Client: The target is the Rieske domain of chloroplastic choline monooxygenase from Atriplex hortensis.

Target sequence: WQVAGYSDQVKEANQYFTGTLGNVEYLVCRDGEGKVHAFHNVCTHRASILACGSGKKSCFVCPYHGWVYGMNGSLTKASKATPEQSLNPDELGLVPLKVAVWGPFILI

Starting minibinder: QFLPPNPYDAYFRAMLRWLRRRDPRKWRRLMRILRYWERNGRLSPEQKREAMAIMMESLAAYAAALA

Consultant: Every structure and binding effect here is computed rather than measured.

Client: What do p.Leu3Asn, p.Trp18Phe and p.Trp37Tyr do to the binder together?

Consultant: Predicted affinity is about the same, so the starting design remains our template. In helix 2, Tyr37 lies against target Gly103 and Pro104, as tryptophan does. Loop residue Asn3 newly meets target Trp102 and hydrogen-bonds to the Gly103 backbone, while position 18 stays off the interface. Binder Met56 loses its hold on target Gln2, which may offset the gains.

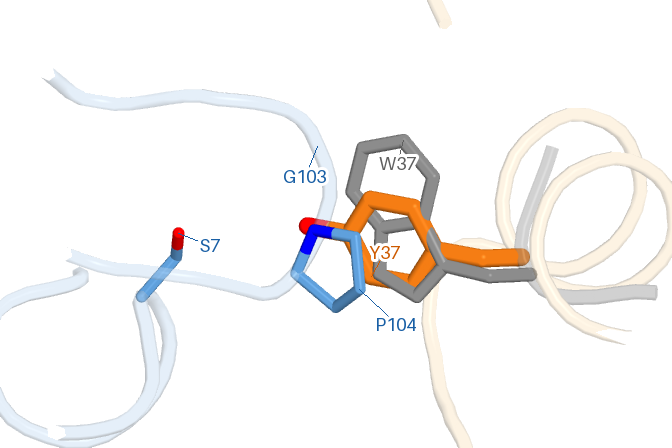
The change p.Trp37Tyr, with the old side chain gray, the new one orange, and target Ser7, Gly103 and Pro104 blue. These views use one predicted model apiece and draw its polar contacts as dashes; the discussion ignores those that don't recur across predictions.

Client: How about p.Leu3Met, p.Leu16Tyr, p.Trp37Ser and p.Ala51Leu?

Consultant: This mutant is far less likely to bind, by the model, and has no reliable placement on the target. In the template, Leu16 touches target Trp102, Trp37 covers target Gly103 and Pro104, and Ala51 meets target Phe105. Removing a large ring while enlarging other side chains could spoil that fit, but no single change can be blamed.

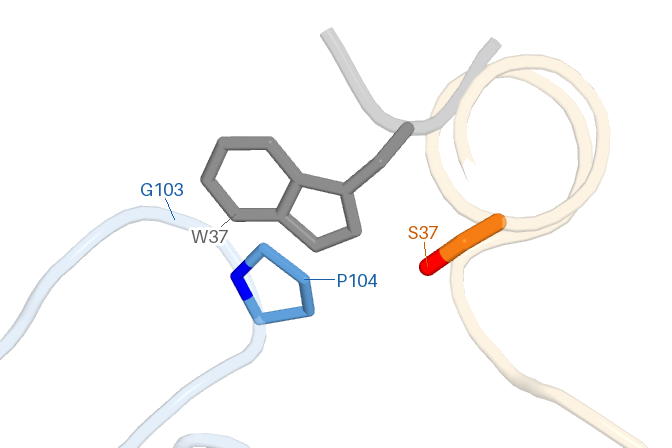
The change p.Trp37Ser beside target Gly103 and Pro104.

Client: And p.Met56Asn alone, in helix 3?

Consultant: The modelled interface improves, and this becomes the template. Met56 rests against target Gln2 and Val3, bonding to Gln2 through its own backbone. Asn56 gives up Gln2 but stays against Val3 and hydrogen-bonds to its backbone. A short amide probably suits this spot because it can pair with an exposed backbone group on the target's strand.

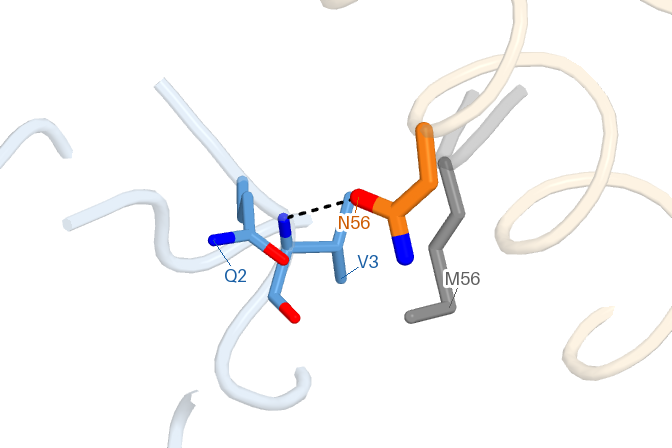
The change p.Met56Asn with target Gln2 and Val3.

Client: What happens next door with p.Met55Leu?

Consultant: Predicted affinity is lower, so Met55 stays. Leucine reaches the same target residues, Val3, Trp102 and Phe105, but binder Asp9 and Lys48 lose hydrogen bonds to target Trp102 and Tyr6, respectively. Flexible methionine may settle into this hydrophobic patch in a way that branched leucine cannot without shifting the binder.

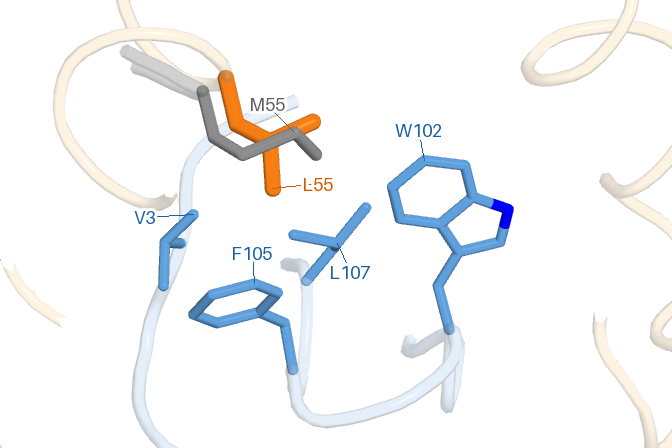
The change p.Met55Leu among target Val3, Trp102, Phe105 and Leu107.

Client: Suppose we combine p.Phe12Met, p.Trp37Ile and p.Asn56Ile.

Consultant: That comes out far behind in the prediction, with no trustworthy bound structure. The template's Phe12, in helix 1, nestles among target Trp1, Ala100, Trp102 and Leu107. This mutant removes that ring, the ring at 37 and the amide that bonds to target Val3. Any of these losses could matter.

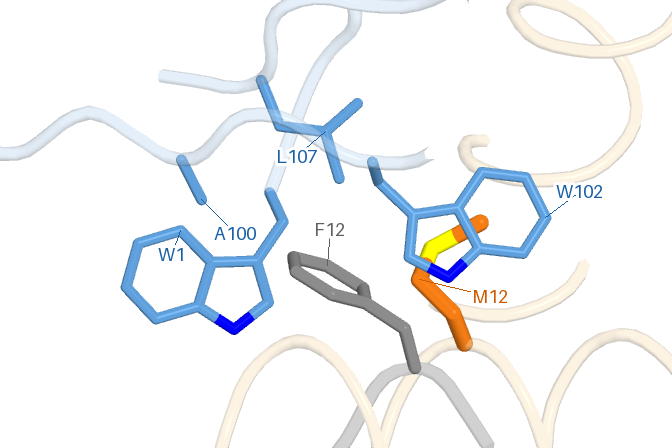
The change p.Phe12Met among target Trp1, Ala100, Trp102 and Leu107.

Client: What about p.Leu3Thr, p.Lys48Ile and p.Leu59Tyr?

Consultant: The set is predicted to be very harmful, and its position on the target is uncertain. In the template, Leu3 touches target Trp102, Leu59 touches target Trp1, and Lys48, in helix 3, lies on target Tyr6 and forms a salt bridge with target Asp8. Isoleucine cannot supply that charge, a plausible cause that this mutant does not isolate.

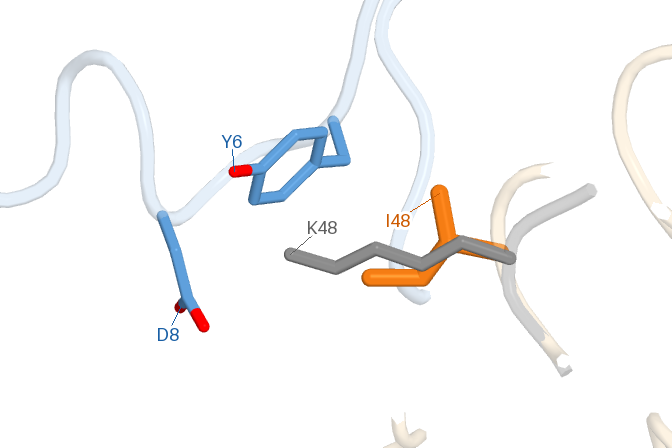
The change p.Lys48Ile with target Tyr6 and Asp8.

Client: How does p.Trp37Tyr fare by itself?

Consultant: It comes out slightly behind in the prediction and is not kept. Tyr37 still covers target Gly103 and Pro104 and adds a hydrogen bond to target Ser7. However, binder Leu34 leaves target Phe105, binder Met55 leaves target Val3, and the Lys48 backbone loses its bond to target Tyr6. The new bond may not repay that loosening.

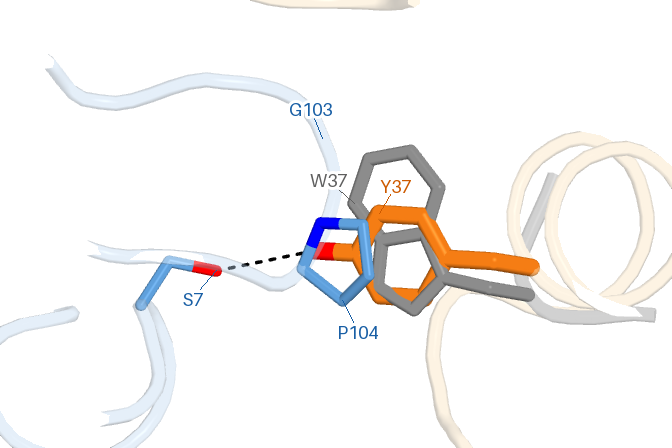
The change p.Trp37Tyr near target Ser7, Gly103 and Pro104.

Client: And p.Asn6Thr, in the binder's opening loop?

Consultant: Predicted affinity is slightly higher, so Thr6 joins the template. Asn6 hydrogen-bonds to the backbone of target Val101, whereas threonine makes no persistent contact here. The contacts do not explain the gain.

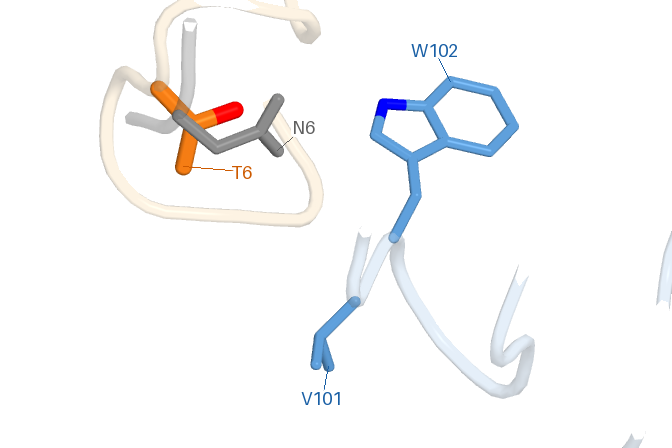
The change p.Asn6Thr near target Val101 and Trp102.

Client: What comes of p.Leu3Phe, p.Tyr11Pro, p.Lys26Leu and p.Trp37Tyr?

Consultant: The modelled interface deteriorates, and the template stands. Phe3 extends leucine's reach to target Pro104, Tyr37 keeps the old packing, and position 26 is off the interface. Pro11 loses tyrosine's contact with target Trp1 and, lacking a backbone NH, might also disturb helix 1. That makes it a suspect, though an unproven one.

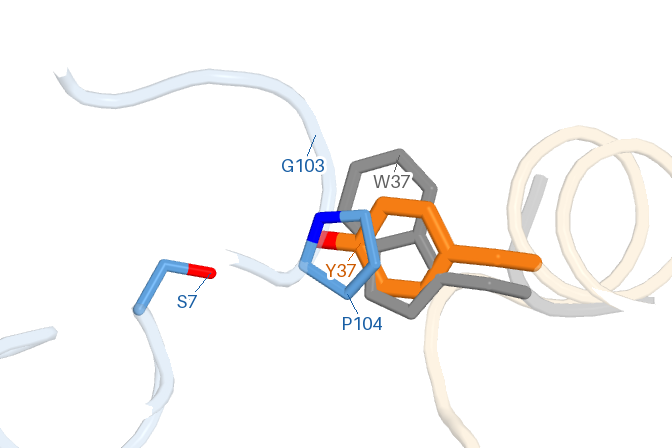
The change p.Trp37Tyr alongside target Ser7, Gly103 and Pro104.

Client: What if p.Trp37Tyr comes with p.Phe2Leu and p.Ala10Gly?

Consultant: The combination is predicted to be harmless but no better, so it is not carried forward. Binder positions 2 and 10 have no lasting target contact before or after, and Tyr37 takes over tryptophan's place against target Gly103 and Pro104.

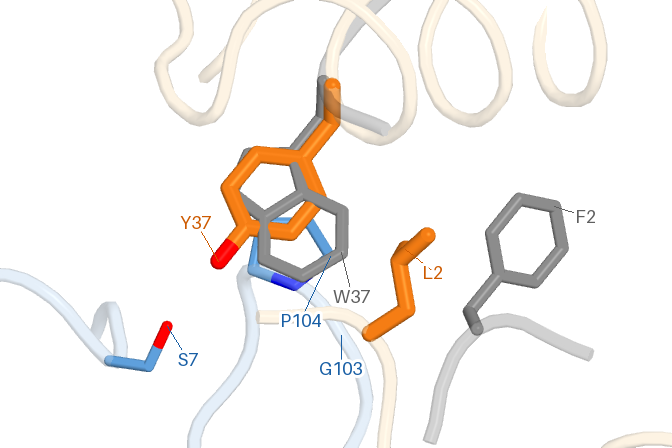
The changes p.Trp37Tyr and p.Phe2Leu, with target Ser7, Gly103 and Pro104.

Client: How about p.Leu3Phe, p.Asp9Ser, p.Arg13Glu and p.Ile33Pro?

Consultant: This mutant is more likely to bind, by the model, and all four changes enter the template. Along helix 1, the hydrogen bond to target Trp102 passes from Asp9 to Glu13, which also lies against a ring that Arg13 only grazes. A carboxylate is a natural acceptor for the indole NH. Phe3 spans target Trp102, Gly103 and now Pro104, and binder Thr6 gains a bond to the target's Val101 backbone. Pro33, in helix 2, stays off the target. Credit belongs to the set.

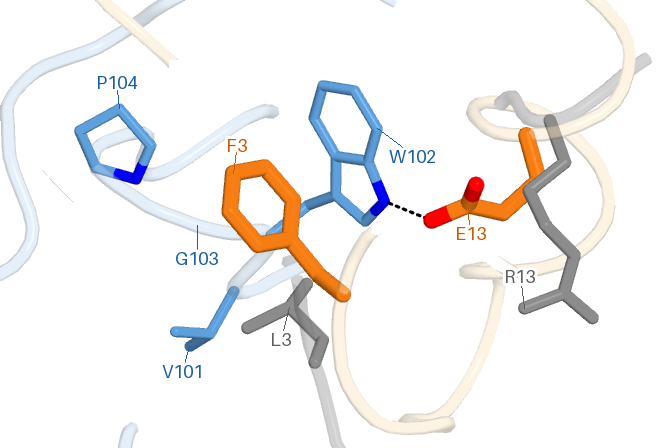
The changes p.Leu3Phe and p.Arg13Glu around target Val101, Trp102, Gly103 and Pro104.

Client: What does reversing a charge with p.Glu46Arg do?

Consultant: Predicted affinity hardly moves, and the template keeps glutamate. Neither side chain at this helix 3 position engages the target consistently, which probably explains the indifference.

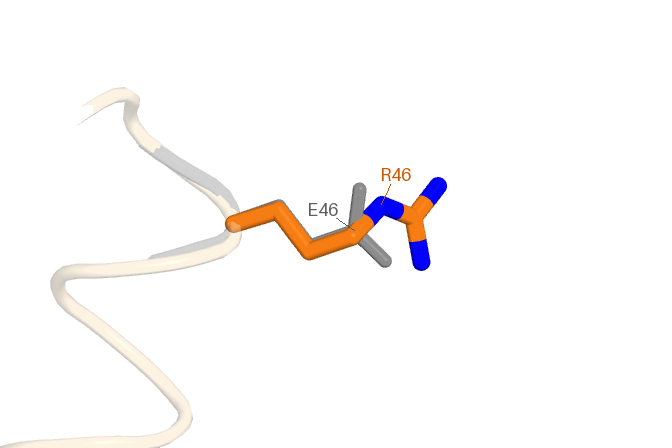
The change p.Glu46Arg, with no target residue near enough to show.

Client: And p.Thr6Gly, p.Trp18Phe, p.Trp37Tyr and p.Asn56Gln?

Consultant: They come out level in the prediction, leaving the template as it is. Gly6 drops the bond to target Val101, Tyr37 adds one to target Ser7, and position 18 remains uninvolved. Gln56 preserves the bond to the target's Val3 backbone and also touches Gln2, suggesting that either amide can serve there.

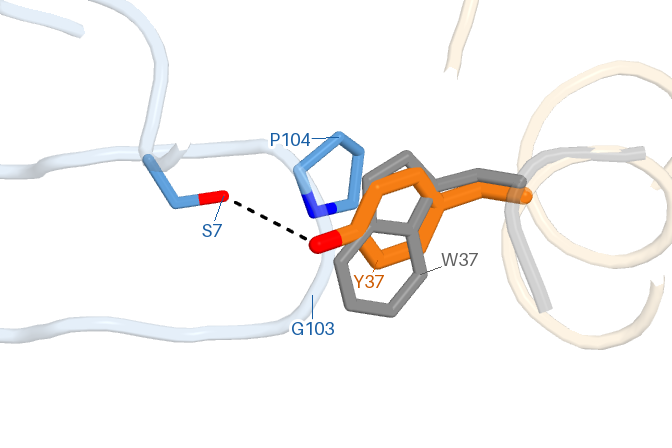
The change p.Trp37Tyr with target Ser7, Gly103 and Pro104.

Client: What is the effect of p.Lys48Val alone?

Consultant: Predicted affinity is far lower, so lysine stays. Val48 still touches target Tyr6, but its backbone bond to that residue and the salt bridge to target Asp8 are gone. Binder Met52 also slips off Tyr6. This single change suggests that lysine's reach and charge matter greatly, although valine's poor fit to helices may contribute.

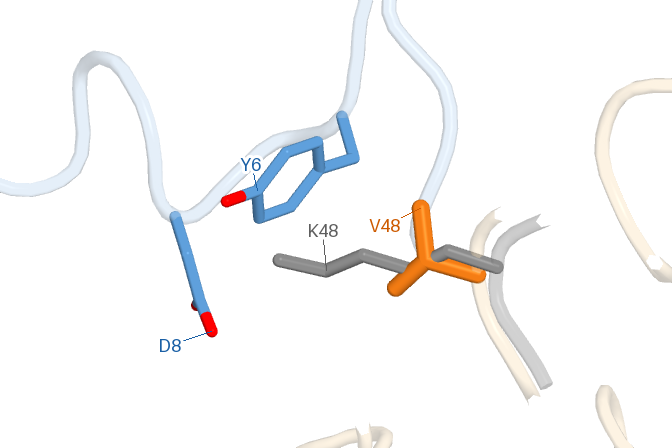
The change p.Lys48Val beside target Tyr6 and Asp8.

Client: How about p.Lys48Met, together with p.Phe3Asn, p.Ser9Asp and p.Glu13Arg?

Consultant: That mutant is less likely to bind, by the model, and is set aside. Met48 lies on target Tyr6 but, like valine, cannot pair with target Asp8. Asn3 loses phenylalanine's packing, and the bond to target Trp102 returns from position 13 to Asp9. The result fits a need for charge at 48, though the other changes cloud the comparison.

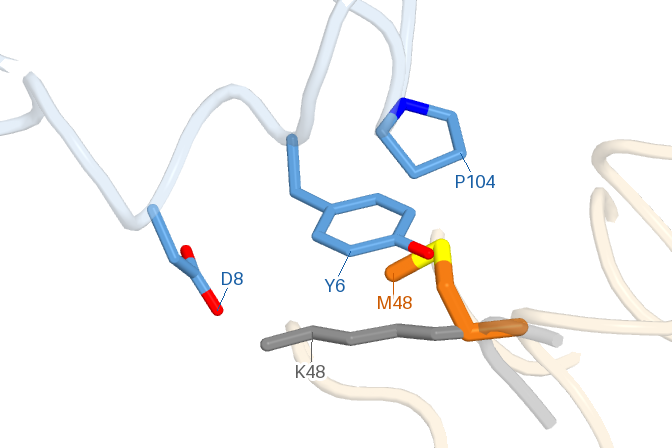
The change p.Lys48Met with target Tyr6, Asp8 and Pro104.

Client: What does p.Phe3Ser do on its own?

Consultant: It is predicted to be harmless, with no gain to displace Phe3. The ring's packing disappears, but Ser3 bonds to the target's Val101 backbone in place of Thr6, and binder Phe2 moves onto target Trp102 and Gly103. The loop appears able to rearrange and compensate.

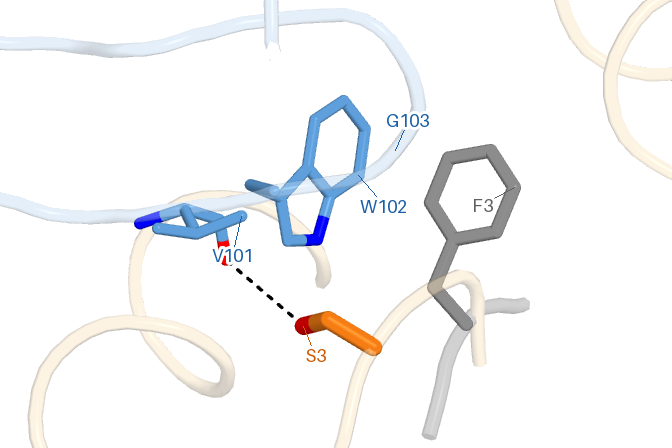
The change p.Phe3Ser near target Val101, Trp102 and Gly103, with the old binder overlaid on the new pose.

Client: And p.Arg49Phe, in helix 3?

Consultant: The modelled interface holds steady, and so does the template. Both side chains merely brush target Tyr6, so the aromatic ring seems to find little extra surface to bury.

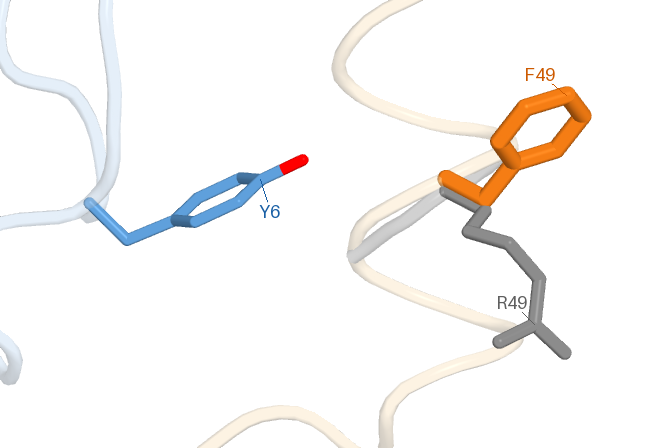
The change p.Arg49Phe next to target Tyr6.

Client: What about p.Trp37Tyr, p.Glu46Arg and p.Ala51Ser together?

Consultant: This mutant comes out slightly ahead in the prediction and becomes the template. Tyr37 still covers target Gly103 and Pro104, Ser51 meets target Phe105 as alanine does, and Arg46 stays off the interface. On earlier templates, Tyr37 alone is slightly unfavorable and Arg46 neutral, but Ser51 is never tested alone, so it cannot take the credit. The contacts leave this gain unexplained.

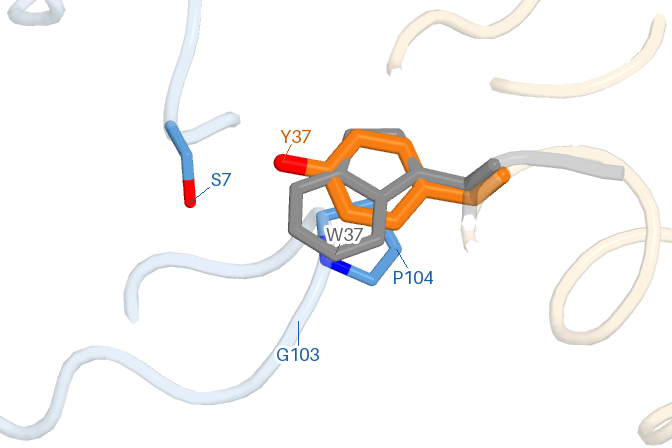
The change p.Trp37Tyr beside target Ser7, Gly103 and Pro104.

Client: Which design is best overall?

Consultant: That last mutant, which has a confidently modelled interface and far higher predicted affinity than the start. It carries p.Leu3Phe, p.Asn6Thr, p.Asp9Ser, p.Arg13Glu, p.Ile33Pro, p.Trp37Tyr, p.Glu46Arg, p.Ala51Ser and p.Met56Asn.

Final sequence: QFFPPTPYSAYFEAMLRWLRRRDPRKWRRLMRPLRYYERNGRLSPRQKRESMAIMNESLAAYAAALA

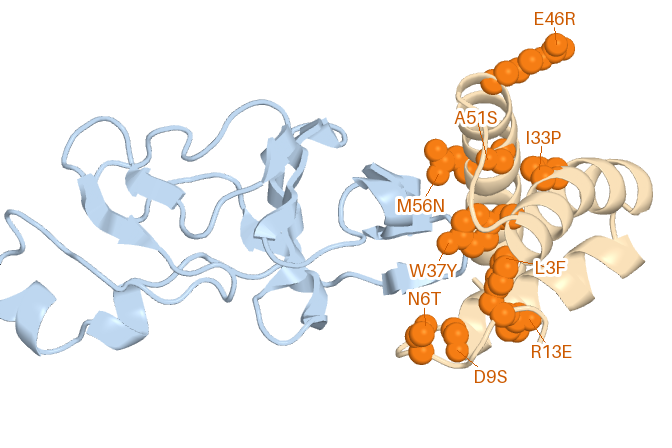
The whole final complex, with the target pale blue, the binder pale orange and side chains that differ from the start as orange spheres.

Client: So what does this target want from a binder?

Consultant: The predictions favor hydrophobic cover over target Trp1, Val3, Trp102, Pro104 and Phe105. Binder Tyr8, Tyr11, Phe12, Leu16, Leu34, Met52 and Met55 supply much of it, with methionine preferred to leucine at 55. Position 37 accepts tryptophan or tyrosine over the target's Gly103 and Pro104, and position 51 does well with a small side chain.

Around that patch, they favor specific polar partners: Lys48 for target Asp8 above all, an amide at 56 for the target's Val3 backbone and, less certainly, Glu13 for target Trp102. Binder positions 3, 46 and 49 tolerate quite different side chains.

The clearest thing to avoid is a hydrophobic replacement for Lys48. On evidence from combined changes only, the predictions also disfavor proline at 11, losing the rings at 12 and 37, and adding bulk at 16 and 51.